Substitutions in an antibody against a bacterial acylphosphatase

The surface covered by this antibody Fv spanned two helices of an acylphosphatase from an uncultured Agrobacterium species, together with neighbouring loops and strands. It mixed exposed hydrophobic side chains with charged groups and accessible backbone. All structures and changes in binding described here were predicted by computation, and none was measured.

Target sequence: MIILGSLDTASFLPWINRHAAKLGLRQTIHHADQTRIDLILTGPLELIDAMEMGCSLGPISAWVDDIQRVEAVNESV

Starting antibody: VH: EVQLVQSGAEVKKPGASVKVSCKASGYTSTNYEYYWVRQAPGQGLEWIGEIFSLFGFTNFNEKFKSRATLTVDTSTSTAYLELSSLRSEDTAVYYCARYDRELYWGQGTLVTVSS VL: DIQMTQSPSSLSASVGDRVTITCKASQNIGSSLAWFQQKPGKAPKGLIRSTRPFNSGVPSRFSGSGSGTDFTLTISSLQPEDFATYYCQQAASEQPTFGQGTKVEIK

Predicted starting complex, target first:
């Protein structure tokens, strides 16, 4: 999952950790900066969908423009 | 337009509980957050806690964690703060706020705790 | 807990003045700072979160700057409706905290 926007990682990374843990999802953050967070979620698909919806709002200090799933993107051709 | 209307002022004795309601109008979103803040007379703002509507996940100021309960009734678009074991120091105006990329506030609810 | 200290505690200013209010965090909070305005007997109103207005109706004369531990709210030309108390709040931790407030009064 890729989160894009005006992101405040100081609040968003702990937010991701708390919400994934409460949903029983495993998460790994591979990249995080002011415009982009890359993470992997592992667990039941319904809970991953729910986590994605929650991330679209995020913490109050962040502004999320878009969320992308890794499997959904075709960037060639 | 989003409007938040809180329940009326309350007078309570020490040891009692109070339940403040915060009703939102003009809203159908399920992905939002409520914040609760209070202000004692002549004092600054104090954060009480928050509830994330999508899953009902709560987070509390540790000062209130043992006495505060936050809930949301999505069918009526109403958030609730319940504070138990009231003390005179809990006398304050209690505010709700709702965040869905914009922030809206209720008018406040005065809770007076006196013997 | 992250403590937020505002300066000054109060100030007097005239309409048209440039006003600056500072907020200092006890530890690095990145850009996770918000500013609120409150008039007597009224609910707080969100002004700035990080560097972005809370709502489209927030006047452009309000701006926030800073990162890390030192933050500033600036009112470029004070208006009669801006006489109020201003609060900063950090949202970096699971325990958001407010500054003690800065009262802006008419001179």
């Amino acid at each position: 999952m890729i989160i894009l926007g005006s992101l405040d990682t100081a609040s968003f990374l702990p937010w991701i950790n708390r919400h994934a843990a409460k949903l029983g999802l495993r998460q790994t953050i591979h990249h995080a900066d002011q415009t982009r967070i890359d993470l992997i979620l592992t667990g039941p698909l319904e809970l991953i969908d729910a986590m994605e919806m929650g991330c679209s709002l995020g913490p109050i200090s962040a502004w999320v423009d878009d969320i992308q799933r890794v499997e959904a993107v075709n960037e060639s051709v | 337009e989003v409007q938040l209307v809180q329940s009326g002022a309350e007078v309570k004795k020490p040891g009692a509980s109070v339940k403040v309601s915060c009703k939102a109008s003009g809203y159908t979103s399920t992905n939002y957050e409520y914040y609760w803040v209070r202000q004692a007379p002549g004092q600054g703002l104090e954060w009480i806690g928050e509830i994330f509507s999508l899953f009902g996940f709560t987070n509390f100021n540790e000062k209130f964690k043992s006495r505060a309960t936050l809930t949301v009734d999505t069918s009526t678009s109403t958030a609730y703060l319940e504070l138990s074991s009231l003390r005179s120091e809990d006398t304050a105006v209690y505010y709700c706020a709702r965040y869905d990329r914009e922030l809206y506030w209720g008018q406040g609810t005065l809770v007076t705790v006196s013997s | 807990d992250i403590q937020m200290t505002q300066s000054p505690s109060s100030l007097s200013a005239s309409v048209g003045d440039r006003v600056t209010i500072t907020c200092k965090a006890s530890q690095n909070i990145g850009s996770s700072l918000a500013w609120f305005q409150q008039k007597p007997g009224k609910a707080p109103k969100g002004l700035i979160r990080s560097t972005r207005p809370f709502n489209s109706g927030v006047p452009s004369r309000f701006s926030g700057s800073g990162s890390g531990t030192d933050f500033t709210l600036t009112i470029s030309s004070l208006q009669p409706e801006d006489f109020a108390t201003y609060y900063c709040q950090q949202a970096a931790s699971e325990q958001p905290t407010f500054g003690q407030g800065t009262k802006v009064e008419i001179k």

Numbering runs sequentially along each chain. Antibody residues are marked heavy or light, and all others belong to the target. Each step was made on, and compared with, the best design so far, called the template.

The first step combined heavy L103Y with light S32V, and computed binding fell sharply. Heavy Leu103 in CDR-H3 had only grazed Ile60, while light Ser32 in CDR-L1 had hydrogen-bonded to Asp8. Valine lacks the hydroxyl for such a bond, but the variant could not be placed reliably on the target, and neither substitution could be blamed alone.

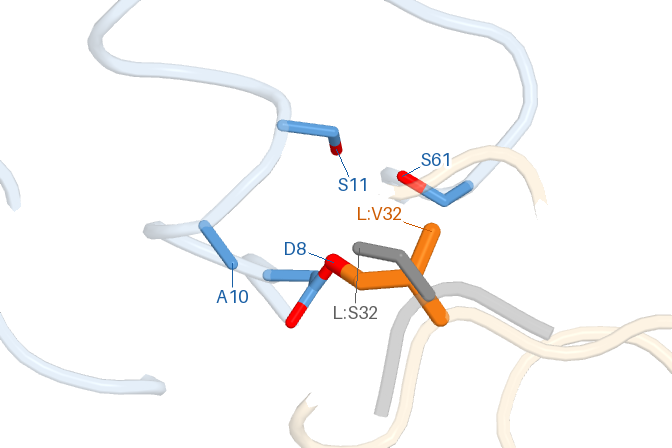
Light S32V near Asp8 and Ser11, with the old side chain gray, the new one orange and target residues blue. The close-ups each come from a single predicted structure, whose polar contacts are dashed; the description keeps to bonds found in a majority of the models.

Heavy Y99H, in CDR-H3, left predicted binding about level. Histidine lay against Leu57 and Ile60 as tyrosine had, suggesting that a smaller ring could cover this hydrophobic patch. The template was retained.

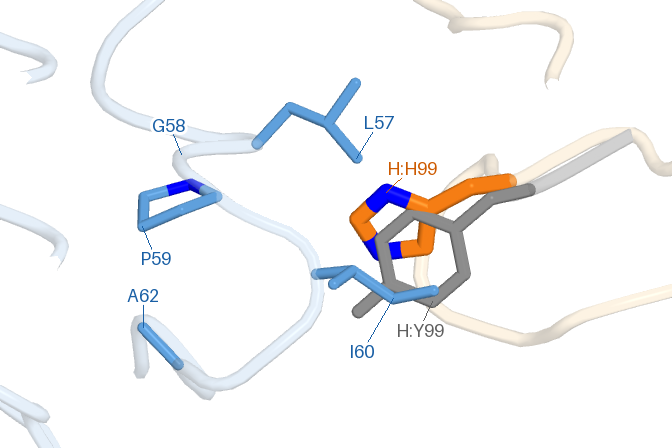
Heavy Y99H beside Leu57 and Ile60.

Next door, heavy D100W was predicted to bind far worse. Aspartate had made only marginal contact with Leu57. The bulky indole may have lacked room, although no dependable model of the complex emerged to show this.

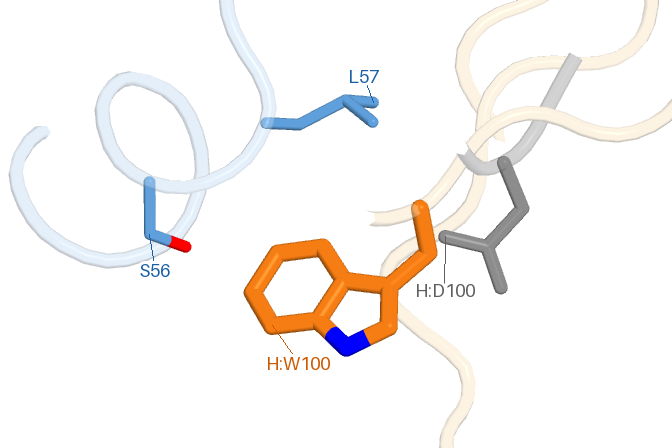
Heavy D100W near Ser56 and Leu57.

With heavy F57L, in CDR-H2, computed binding hardly moved. Phenylalanine had rested against His19, Lys22 and Leu23, whereas leucine met Arg18 and His19, and the backbone hydrogen bond from heavy Thr58 to Lys22 disappeared. Gains and losses apparently balanced, and the substitution was set aside.

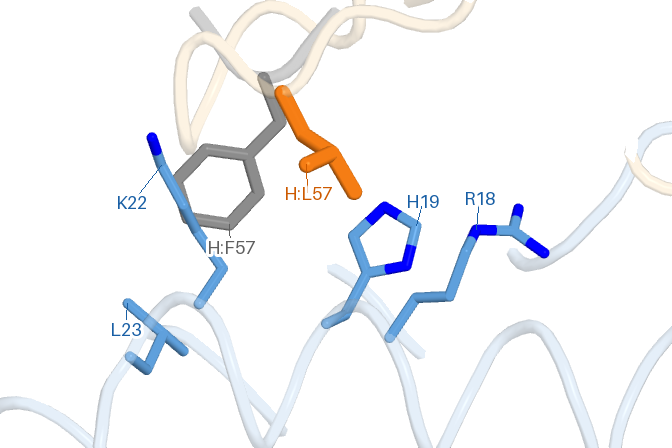
Heavy F57L with Arg18, His19, Lys22 and Leu23.

The pair heavy F52V and light F54I underperformed in silico. Heavy Phe52 in CDR-H2 had lain against Trp15, His19 and Gly54, and light Phe54 in CDR-L2 against Ile60. Smaller, branched side chains probably covered these surfaces less well, but the binding arrangement was uncertain and their effects could not be separated.

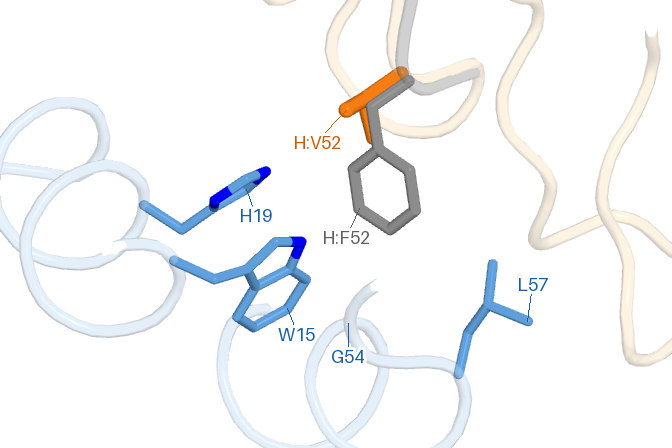
Heavy F52V near Trp15, His19 and Gly54.

Light A92G, in CDR-L3, made no real difference to predicted binding and was not kept. Alanine had merely brushed Ala10, Ser11 and Pro14, and glycine brushed Ala10, so the methyl group seemed to contribute little.

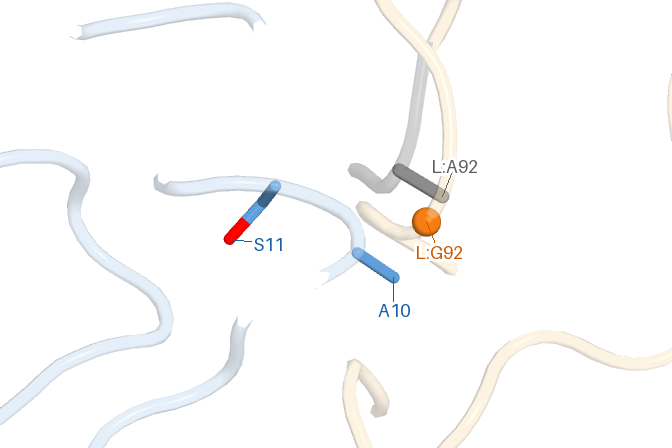
Light A92G beside Ala10 and Ser11.

Computed binding went up with heavy F55Y, in CDR-H2. Tyrosine preserved the contacts of phenylalanine with Leu23 and Ala50, and also lay against His19 and hydrogen-bonded to it. Adding a polar partner for the imidazole without giving up the ring plausibly outweighed the loss of the heavy Thr58 bond to Lys22. Heavy Phe57 meanwhile exchanged Leu23 for Arg18. This design became the template.

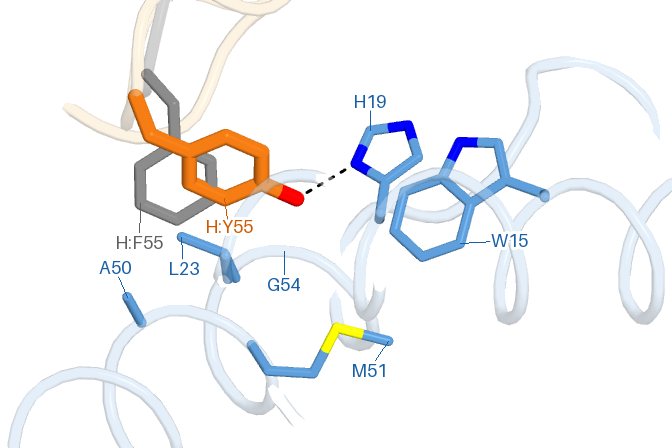
Heavy F55Y among His19, Leu23 and Ala50.

Heavy D100Y lowered computed binding. Tyrosine touched Leu57 as faintly as aspartate had, while heavy Arg101 lost contact with Trp63 and light Ser32 lost a hydrogen bond to Ser11. As with tryptophan, a large ring here may have disturbed its surroundings without adding useful surface.

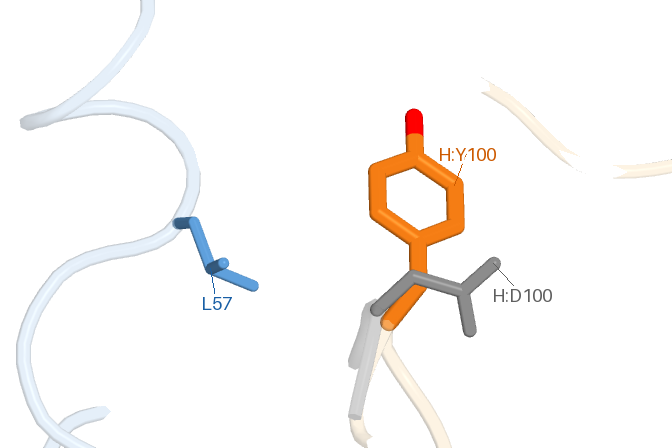
Heavy D100Y near Leu57.

Heavy N31D together with heavy R101K was predicted to bind worse. In CDR-H1, heavy Asn31 had hydrogen-bonded to Ser56 and the Met53 backbone and touched Leu57; aspartate, which lacks the amide donor, only rested against Met53. In CDR-H3, lysine traded the arginine's contacts with Trp63 and the Val64 backbone for Leu57 and the Ser56 backbone. Either change could have been responsible.

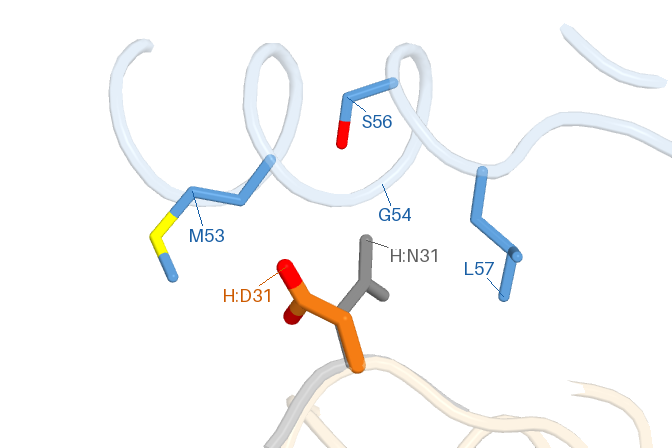
Heavy N31D with Met53, Ser56 and Leu57.

Predicted binding held steady when heavy Y99F was paired with light R52K, and the template stood. Phenylalanine still covered Leu57 and Ile60, while lysine in CDR-L2 reproduced the arginine's hydrogen bond to Ser6 and its contact with Trp63. Neither the tyrosine hydroxyl nor the guanidinium group appeared essential.

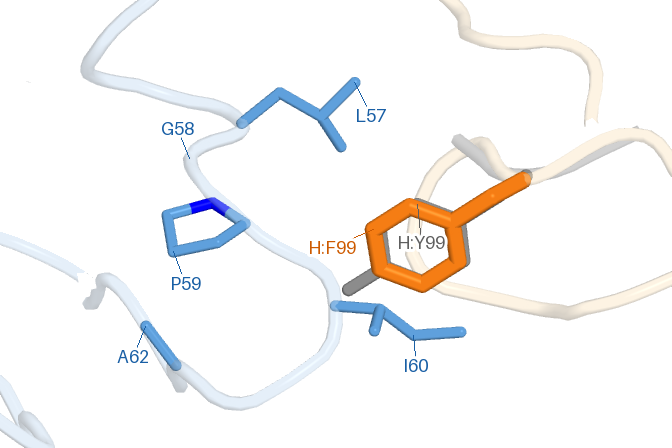
Heavy Y99F beside Leu57 and Ile60.

Light S32R underperformed badly in silico. Serine had hydrogen-bonded to Asp8 and Ser11, and although arginine might seem a natural partner for aspartate, the variant had no trustworthy bound structure. The site probably needed a small polar residue, which would also fit the earlier result with valine.

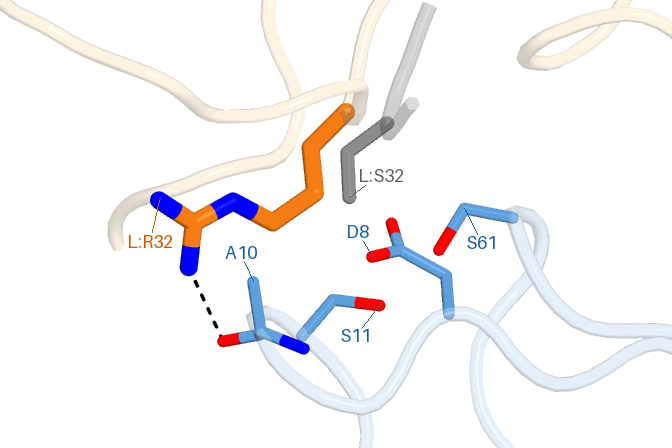
Light S32R near Asp8 and Ser11.

Heavy F57L was tried again, now alongside heavy Tyr55, and outperformed the template in silico. Leucine met Arg18, His19 and Lys22 just as phenylalanine did in this background, so the contacts did not explain the gain. Perhaps the smaller side chain fitted better beside the tyrosine. A substitution that had earlier been neutral was thus carried forward.

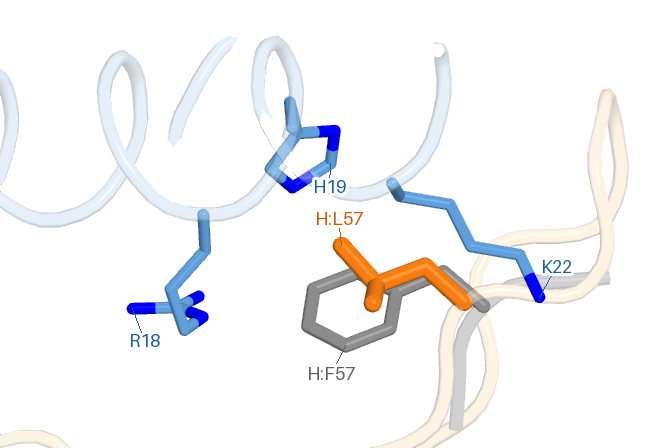
Heavy F57L with Arg18, His19 and Lys22.

Heavy D100S left computed binding essentially unchanged and was not adopted. Serine, like aspartate, scarcely reached Leu57. Set against the tryptophan and tyrosine variants, this suggested that small size mattered more here than charge.

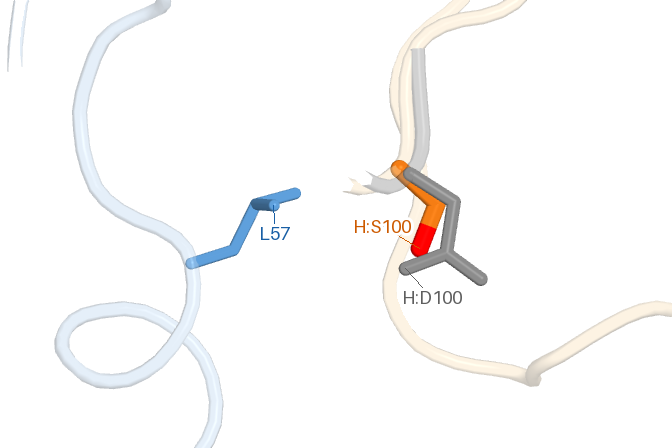
Heavy D100S near Leu57.

Light A91L, in CDR-L3, was predicted to bind better and joined the template. Alanine had only skimmed Ser11 and Ile60, whereas leucine settled against Ile60 and Ser61. The longer side chain probably filled spare room and buried more of the hydrophobic Ile60.

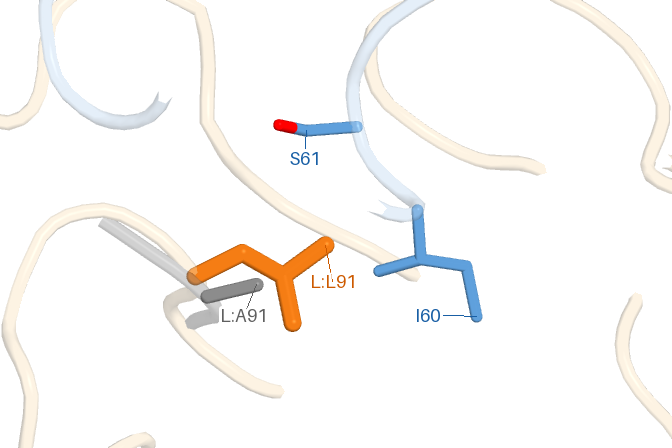
Light A91L beside Ile60 and Ser61.

Computed binding went down with heavy F52Q and light R52N. Glutamine kept only His19 from the phenylalanine's contacts, giving up Trp15, Gly54 and Leu57. Asparagine lost the arginine's hydrogen bond to Ser6 and its contact with Trp63. Both sites were thinned, so the cost could not be assigned to one.

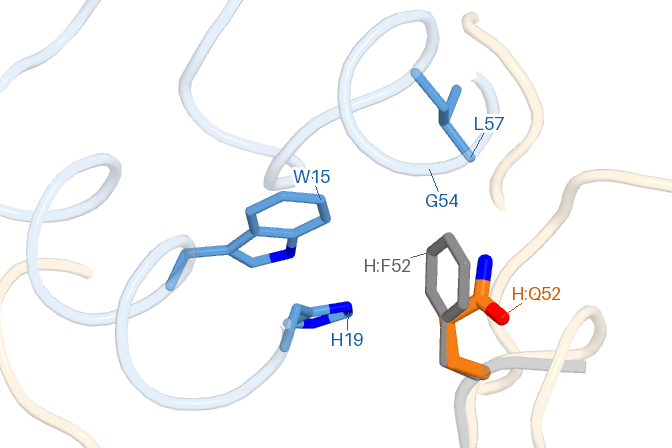
Heavy F52Q near Trp15, His19, Gly54 and Leu57.

On its own, heavy R101K performed about as well as the template in silico and was not kept. Lysine retained the hydrogen bonds to the Ser56 and Val64 backbone, touching Leu57 instead of Trp63. This hinted that heavy N31D had caused the earlier paired loss, though the template had since changed.

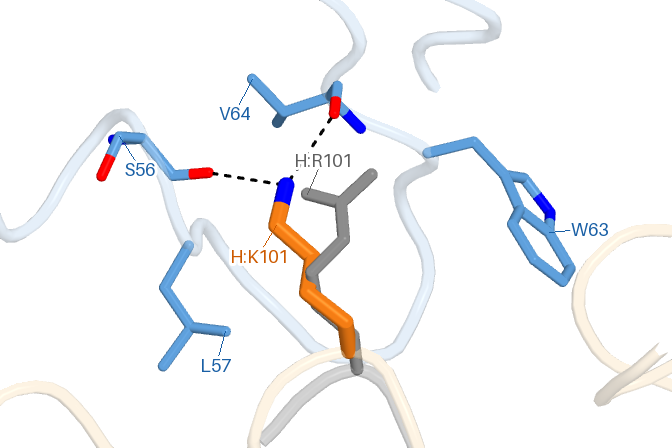
Heavy R101K with Ser56, Leu57, Trp63 and Val64.

Heavy N31V with light A92L raised computed binding, and both entered the template. Valine gave up the asparagine's hydrogen bonds but stayed against Met53 and Leu57, while leucine turned faint contacts with Ala10 and Ser11 into close ones. Light Arg49, in the framework, also gained contacts with Ile60 and the Ala62 backbone. Better nonpolar burial was a likely cause, but neither substitution was tested alone.

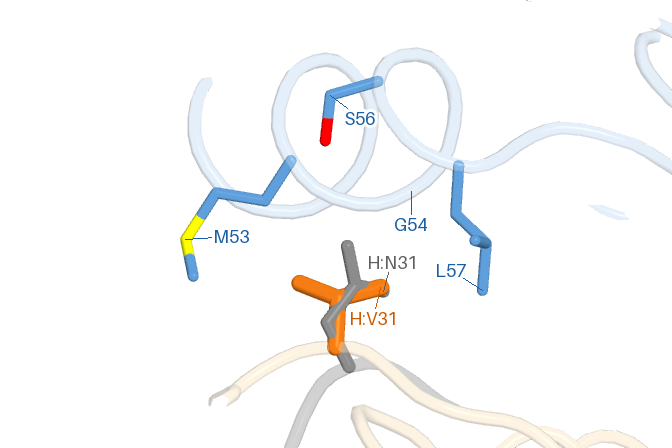
Heavy N31V with Met53, Ser56 and Leu57.

Heavy Y99W gave no appreciable change in predicted binding. Tryptophan covered Leu57 and Ile60 like the other rings tried there, and around Ile60 heavy Leu103 gained contact as heavy Tyr35 lost it. The extra bulk apparently bought nothing, and tyrosine stayed.

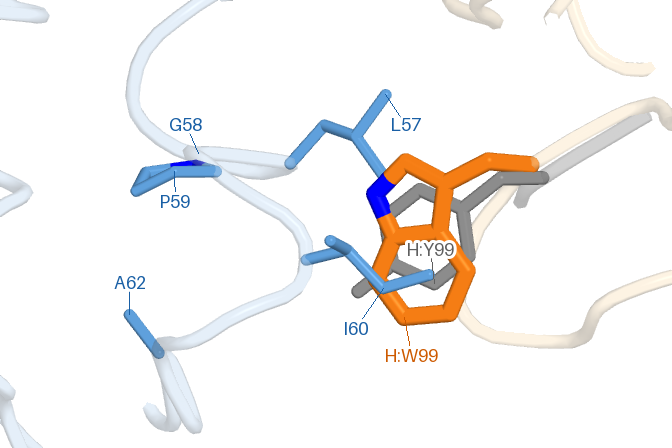
Heavy Y99W beside Leu57 and Ile60.

The best design carried heavy N31V, F55Y and F57L with light A91L and A92L. It was predicted to bind far better than the starting antibody, and its interface was modelled with confidence.

Final antibody: VH: EVQLVQSGAEVKKPGASVKVSCKASGYTSTVYEYYWVRQAPGQGLEWIGEIFSLYGLTNFNEKFKSRATLTVDTSTSTAYLELSSLRSEDTAVYYCARYDRELYWGQGTLVTVSS VL: DIQMTQSPSSLSASVGDRVTITCKASQNIGSSLAWFQQKPGKAPKGLIRSTRPFNSGVPSRFSGSGSGTDFTLTISSLQPEDFATYYCQQLLSEQPTFGQGTKVEIK

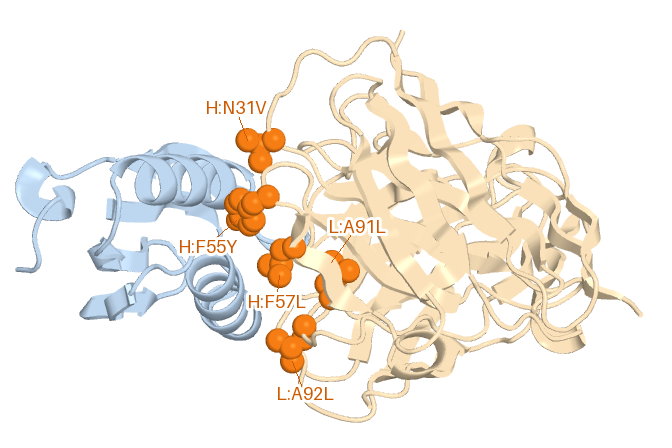
The whole final complex, with the target pale blue, the antibody pale orange and the changed side chains as orange spheres.

Overall, the predictions favored close hydrophobic cover of Met53, Leu57 and Ile60, supplied by heavy Val31, any of the rings tried at heavy position 99, and light Leu91, with heavy Tyr35 and light Phe54 also flanking Ile60. Light Leu92 extended this cover to Ala10 and Ser11, although its benefit was seen only together with heavy Val31. Around His19, the preferred arrangement was heavy Phe52 against Trp15, heavy Tyr55 offering both a ring and a hydroxyl, and heavy Leu57 beside it.

The polar contacts that persisted were light Ser32 with Asp8, light Glu94 with Arg18, and light Arg49 and Ser50 with the backbone from Ile60 to Trp63. Long basic residues suited heavy position 101 and light position 52, where lysine could stand in for arginine. The predictions argued against large rings at heavy position 100 and arginine at light position 32. Less firmly, since the evidence came from paired substitutions, they disfavored aspartate at heavy position 31 and removal of the ring at heavy position 52.